The target was a VOC family protein from Methanomassiliicoccales, possibly a single domain of it, with this sequence: MPLGDPHGGNFIYTNEGLPNGIAAISIPTKNVDRSIKFYVELLGLKLLSRGDDVAILSVGKDIIILRKSDVVGVDTGLYLSTESPFDLHRRLIDEGVIFVIDPKRVDIGLITRFKDDDGNIIGAIEINQ

The starting minibinder had this sequence: SEEEVLDLDELAKKFGFSDEQYFIAAILLAKFLKMLIEEGIELNKEEKIEGFRDYVEEWRRRQ

Structure prediction before any mutation:
Amino acid sequence: MPLGDPHGGNFIYTNEGLPNGIAAISIPTKNVDRSIKFYVELLGLKLLSRGDDVAILSVGKDIIILRKSDVVGVDTGLYLSTESPFDLHRRLIDEGVIFVIDPKRVDIGLITRFKDDDGNIIGAIEINQ
Amino acid sequence: SEEEVLDLDELAKKFGFSDEQYFIAAILLAKFLKMLIEEGIELNKEEKIEGFRDYVEEWRRRQ
């Protein structure tokens, strides 16, 4: 049970300090306005709020924050849900987007991965029904 | 479209967030907007600003 409790060897853990949710998911950018254009115009995300160093976007019921940063070009680990990675790929290729992984089948569905304008890697997935 | 987009910098100043608190203001606004989306509450821009004011006041009471 609890470690380090001097009162009879019993220790009751509290949830103080433990995470209880995701406050934000952010994507770095050197240029917030340029990143807004990529995510809004090419990926159809909705712009909810904009400042000099931060933009707040939505996709469905989820929130993504674009945050000004000197460090970009990261593998975000983010996979956007799409009904067709192939259709998304066609649309984005026509716009000059660089793909890291062209649409392919994996165990859980069909995936693709591509770079945004800051070189960050974003995935898109259709999960098997 | 643009008329419904909130100006984070303006709101942060309006509601008394310092420059050091800018990211806090951004997170609070993101949480407030996510709540509206999850609850299916549709507000115009002015209603969102008023709702955010109330949200910030409640957050401050907990500090």

The site comprised target strands and loops between Leu47 and Arg67, together with Ile22 and Ala23. It combined hydrophobic side chains, including target Leu48, Val54, Ile56 and Ile63, with charged ones such as Arg50, Asp52 and Asp62. All structures and effects described here came from computational prediction, and none was checked experimentally. Below, target residues are marked as such, and all other residues and all mutations belong to the binder. The parent is the best design at each step.

The first variant combined L8F, E20G and L28V. Leu8, in helix 1, lay against target Val54 and shared a backbone hydrogen bond with target Arg50, while Glu20 and Leu28 had no persistent contacts. Predicted binding was improved, and this variant became the parent. Phe8 kept both interactions, Tyr22 gained a hydrogen bond to the backbone of target Asp53, and Ala30 reached target Ile65. The binder may have settled more closely, although no single mutation could be credited.

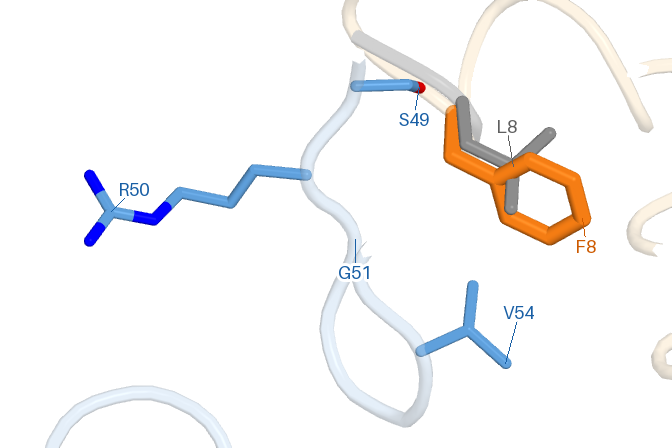
L8F is shown with the old side chain in gray, the new one in orange, and target Ser49, Arg50, Gly51 and Val54 in blue. Each close-up shows one of several predicted models, with close polar atoms joined by dashes; only those that persist from model to model count as bonds in the text.

F8H and I27L replaced the ring against target Val54 and a helix 2 residue that grazed target Ala24 and Ile65. Predicted binding was essentially unchanged, and the parent was retained. His8 preserved the packing and backbone bond, suggesting that a more polar ring could serve here, while Leu27 brushed target Ile65.

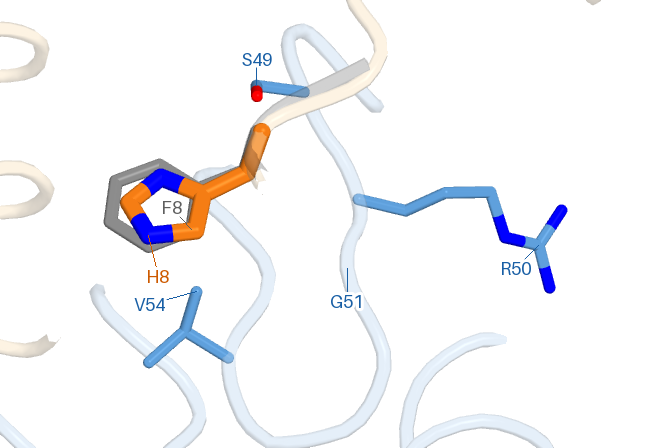
F8H is shown with target Ser49, Arg50, Gly51 and Val54.

I24T and E57A altered positions in helices 2 and 3 that lacked stable target contacts. The variant outperformed the parent in silico, and both mutations were carried forward. Neither new residue engaged the target. Lys34 gained packing against target Ala23, but the contacts did not reveal how the mutations acted.

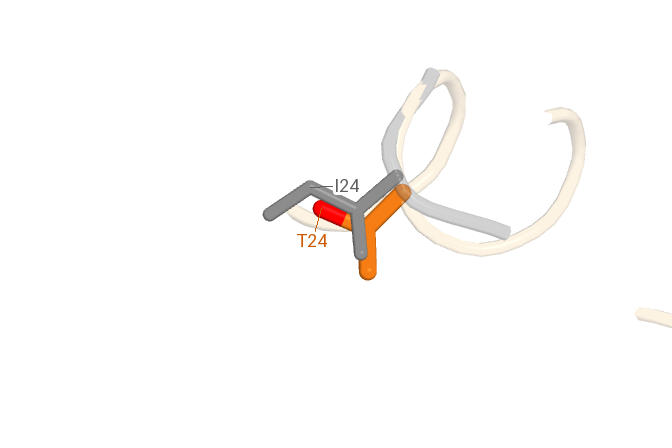
I24T is shown, with no target residue near enough to draw.

E2F and L6F changed the N-terminal loop. Glu2 formed a salt bridge with target Arg50, while Leu6 rested on target Ser49 and hydrogen-bonded through its backbone to target Leu48, Ser49 and Arg50. The pair was predicted to weaken binding greatly and was discarded. Phe6 maintained those interactions, whereas Phe2 lay against target Leu47, making the lost salt bridge a plausible cause.

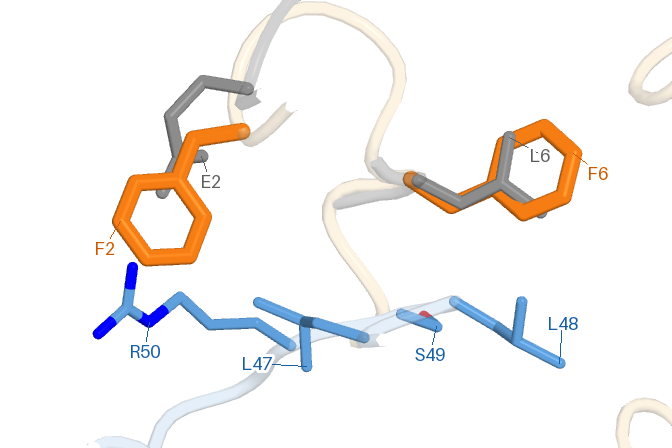
L6F and E2F are shown with target Leu47, Leu48, Ser49 and Arg50.

A26S and L29Y fell in helix 2, where Ala26 touched target Val54 and Leu29 touched target Ile56. The combination was computed to be highly unfavorable. Both contacts persisted and Tyr29 also reached target Ser49, but Leu6 lost its packing there and its bond to target Leu48, and Ala30 left target Ile56. The bulky tyrosine may have crowded the loop, and serine may have suited the hydrophobic surface poorly.

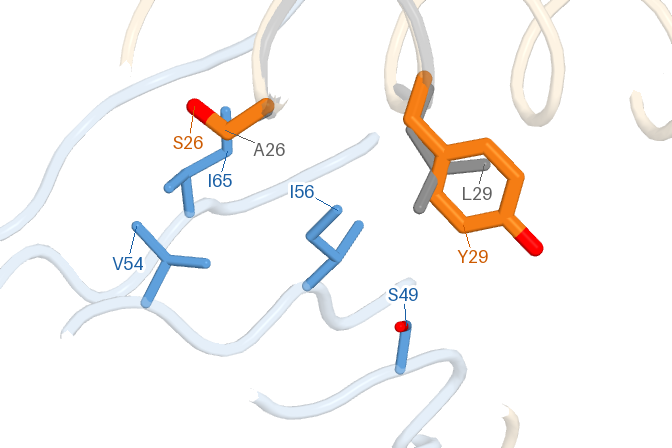
A26S and L29Y are shown with target Ser49, Val54, Ile56 and Ile65.

K31S and G51A replaced a helix 2 lysine that skimmed target Ala23 and a helix 3 glycine without lasting contacts. They were predicted to be advantageous and entered the parent. Neither new side chain contacted the target consistently. Alanine favors helices more than glycine does, so a steadier fold was one possible explanation.

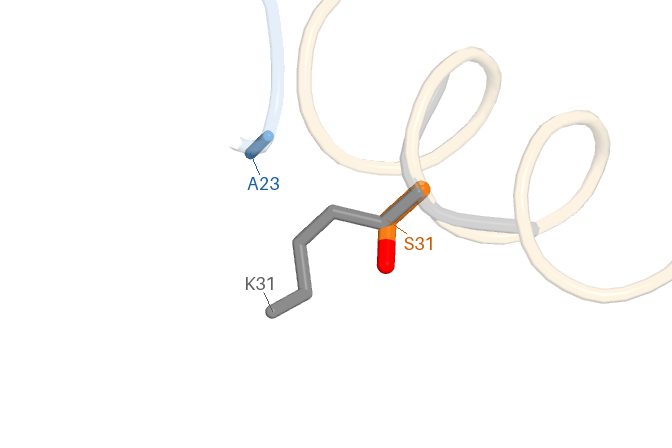
K31S is shown with target Ala23.

L6K, L29F and K34E came together. Leu6 bonded to the target strand, and Leu29 met target Ile56. Lys34, in helix 2, formed a salt bridge with target Asp62, bonded to the backbone of target Lys61 and lay against target Ala23 and Ile63. Predicted binding was sharply reduced. Lys6 lost the backbone bonds and merely rested on target Arg50, which now bonded to Val5, while Phe29 extended to target Ser49. Glu34 retained only target Ile63. A shifted loop and repulsion from target Asp62 probably both contributed.

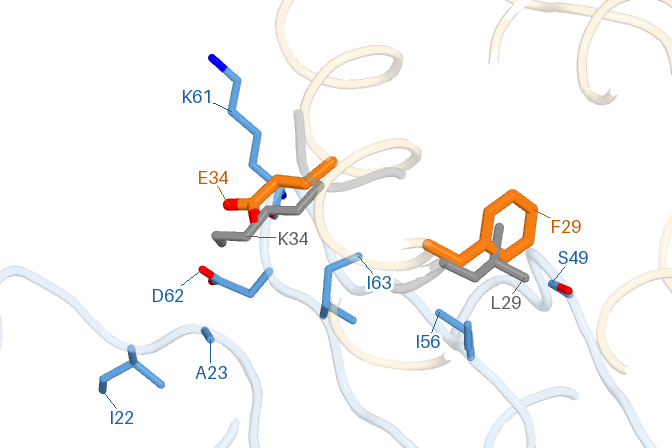
K34E and L29F are shown with target Ile22, Ala23, Ser49, Ile56, Lys61, Asp62 and Ile63.

F8H, at the contact with target Val54, was next joined by A12V and V56L, at helical positions outside the interface. The set was predicted to be tolerated, without enough difference to replace the parent. His8 again preserved the interactions of phenylalanine, which likely explained the neutral result. Val12 and Leu56 remained unengaged, and Leu33 gained contact with target Ile56.

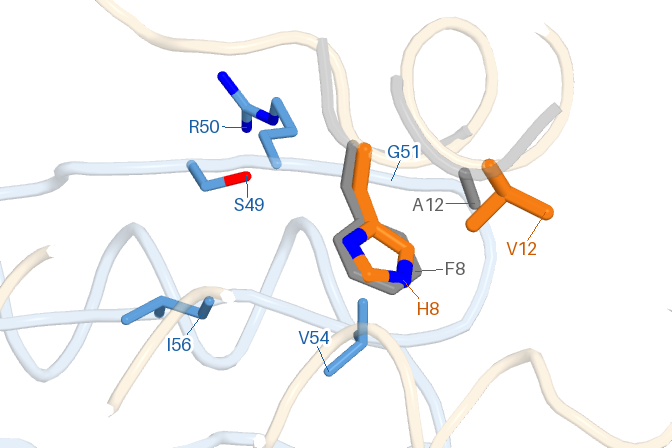
F8H and A12V are shown with target Ser49, Arg50, Gly51, Val54 and Ile56.

L6V and K34E altered the leucine on target Ser49 and the lysine paired with target Asp62. This variant underperformed the parent in silico by a wide margin. Val6 kept the backbone bonds but lost its packing, and Glu34 touched only target Ile63. The loss thus occurred even with those bonds intact, consistent with a cost from charge reversal, the shorter valine or both.

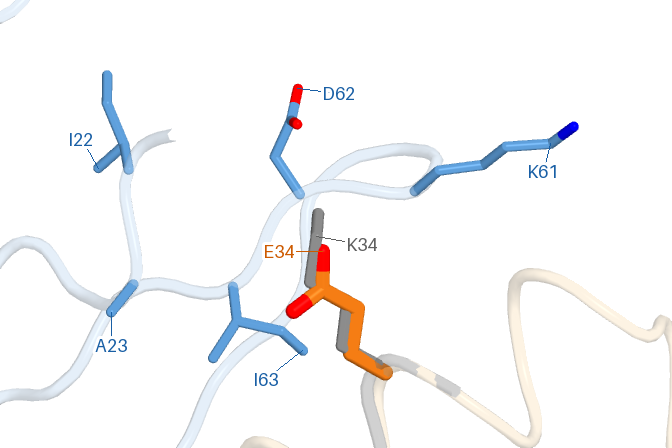
K34E is shown with target Ile22, Ala23, Lys61, Asp62 and Ile63.

E2W and Y22F replaced the partner of target Arg50 and a helix 2 tyrosine that lay over target Asp53 and Val54, bonding to the former's backbone. The mutations were predicted to be severely damaging. Trp2 found no stable contact, Phe22 kept the packing without the hydrogen bond, and Asp9 and Ala26 each lost packing. Removing two polar interactions at once probably accounted for the decline.

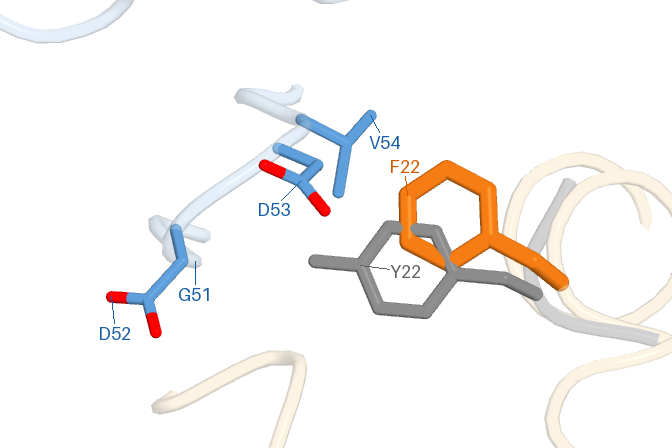
Y22F is shown with target Gly51, Asp52, Asp53 and Val54.

V5Y, F8Y and Y22H changed the loop valine on target Leu47 and Ser49 and both rings on target Val54. Predicted binding fell steeply. Tyr5 contacted target Leu47, Leu48 and Arg50, and Tyr8 added packing against target Arg50 and Gly51, but His22 scarcely reached target Asp53 and Val54. The added contacts apparently could not offset the loosening at position 22.

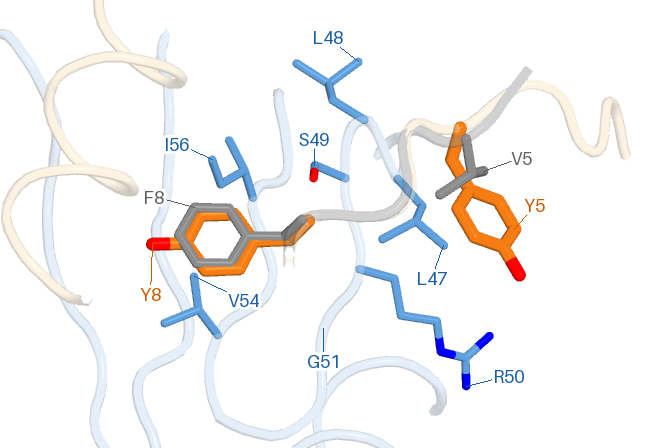
F8Y and V5Y are shown with target Leu47 through Gly51, Val54 and Ile56.

D7N and A30R affected a loop residue in marginal contact with target Ser49 and Arg50 and a helix 2 alanine seated on target Ile56 and Ile65. The result was computed to be strongly unfavorable. Asn7 remained peripheral. Arg30 bonded to the backbones of target Ile22, Ala23 and Ile63 and packed nearby, but it left target Ile56, and Lys34 lost target Ala23. Accommodating a long, charged side chain in this hydrophobic patch likely cost more than the new bonds returned.

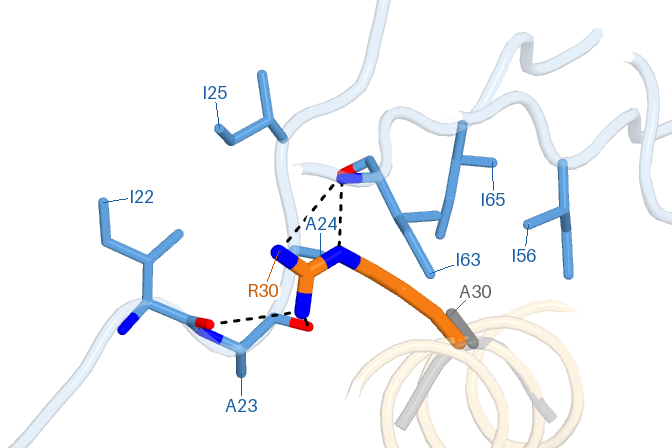
A30R is shown with target Ile22 through Ile25, Ile56, Ile63 and Ile65.

D9F, F23D and K34Q followed. Asp9, in helix 1, touched target Gly51 and Asp52, bonding to the latter's backbone despite their like charges. Phe23, in helix 2, lay on target Arg67, and Lys34 paired with target Asp62. The variant was predicted to bind far more weakly. Asp23 formed a salt bridge with target Arg67, but Phe9 and Tyr22 disengaged, and Gln34 kept only target Ile63. These losses presumably outweighed the new ion pair.

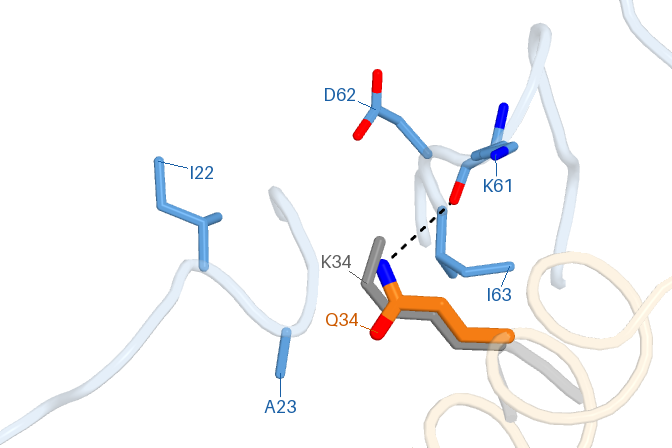
K34Q is shown with target Ile22, Ala23, Lys61, Asp62 and Ile63.

F8H, F23D and I37Q put polar side chains in place of those resting on target Val54, Arg67 and Lys61, respectively. Predicted binding was greatly reduced. His8 and Gln37 held their contacts and Asp23 again paired with target Arg67, yet Leu6 lost its bond to target Ser49, and Asp9 and Ala26 lost packing. Because F8H had appeared in neutral variants, F23D and I37Q were the likelier causes.

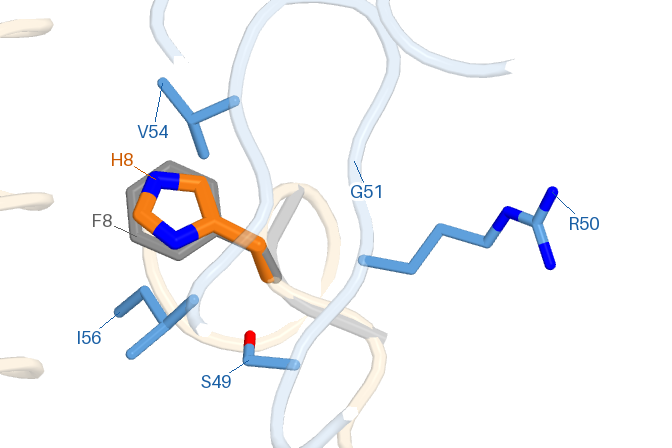
F8H is shown with target Ser49, Arg50, Gly51, Val54 and Ile56.

E4N and D19P changed two loop residues, of which Glu4 lightly touched target Leu48 and Asp19 had no regular partner. The variant underperformed in silico, though less severely than the preceding one. The new residues were similarly peripheral, but Tyr22 lost its bond to target Asp53 and its packing against target Val54. Proline may have altered the backbone leading into helix 2.

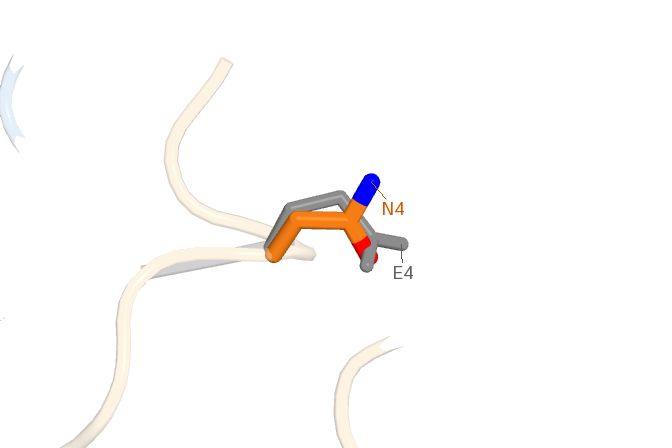
E4N is shown, with no target residue within drawing range.

E2A, L6V and L33Y replaced the partner of target Arg50, the leucine on target Ser49 and a helix 2 leucine on target Leu48. Together they were predicted to weaken binding drastically. Tyr33 hydrogen-bonded to target Leu48 and Ser49 and reached target Ile56, which Ala30 no longer touched. Ala2 lacked the salt bridge and Val6 lost its packing, so these deficits, or crowding by tyrosine, may have dominated.

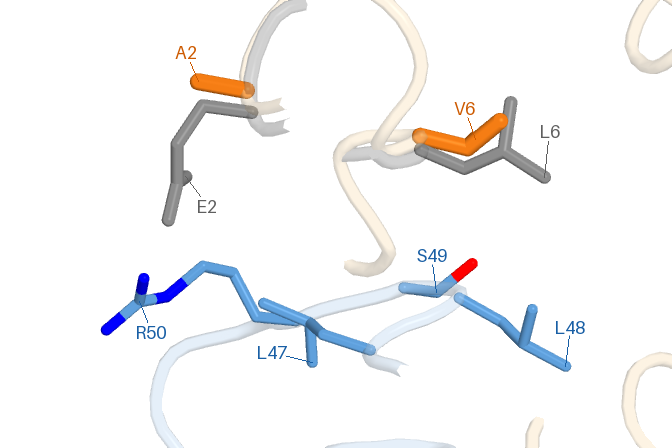
L6V and E2A are shown with target Leu47, Leu48, Ser49 and Arg50.

The best design carried L8F, E20G, I24T, L28V, K31S, G51A and E57A, and it far outperformed the starting design in silico. Its sequence was: SEEEVLDFDELAKKFGFSDGQYFTAAIVLASFLKMLIEEGIELNKEEKIEAFRDYVAEWRRRQ

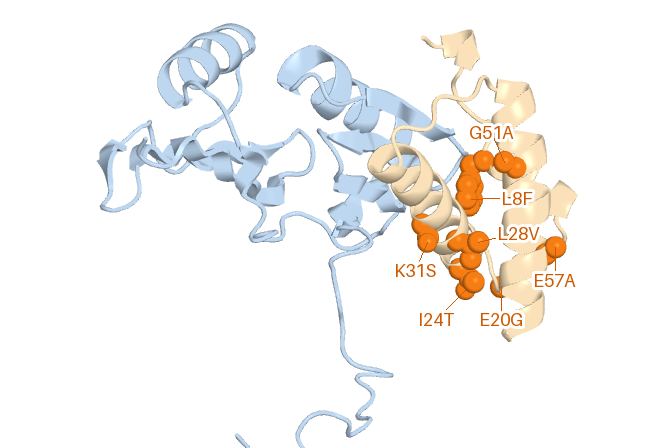
The final complex is shown with the target in pale blue, the binder in pale orange and the mutated side chains as orange spheres.

Overall, the predictions favored backbone pairing of Leu6 and position 8 with the target strand from Leu48 to Arg50, with phenylalanine or histidine at position 8 and Val5 alongside. Along helix 2 they favored small residues at Ala26 and Ala30, aliphatic ones at Leu29, Leu33 and Ile37, and an aromatic ring at Phe23. The preferred polar contacts were salt bridges from Glu2 and Lys34 to target Arg50 and Asp62, and hydrogen bonds from Asp9 and Tyr22 to the backbones of target Asp52 and Asp53. These preferences were inferred from combined mutations, and apart from L8F, the retained changes lay at positions with little or no target contact. The predictions argued against removing those polar contacts, enlarging positions 29, 30 or 33, or trading hydrophobic packing for new charged interactions.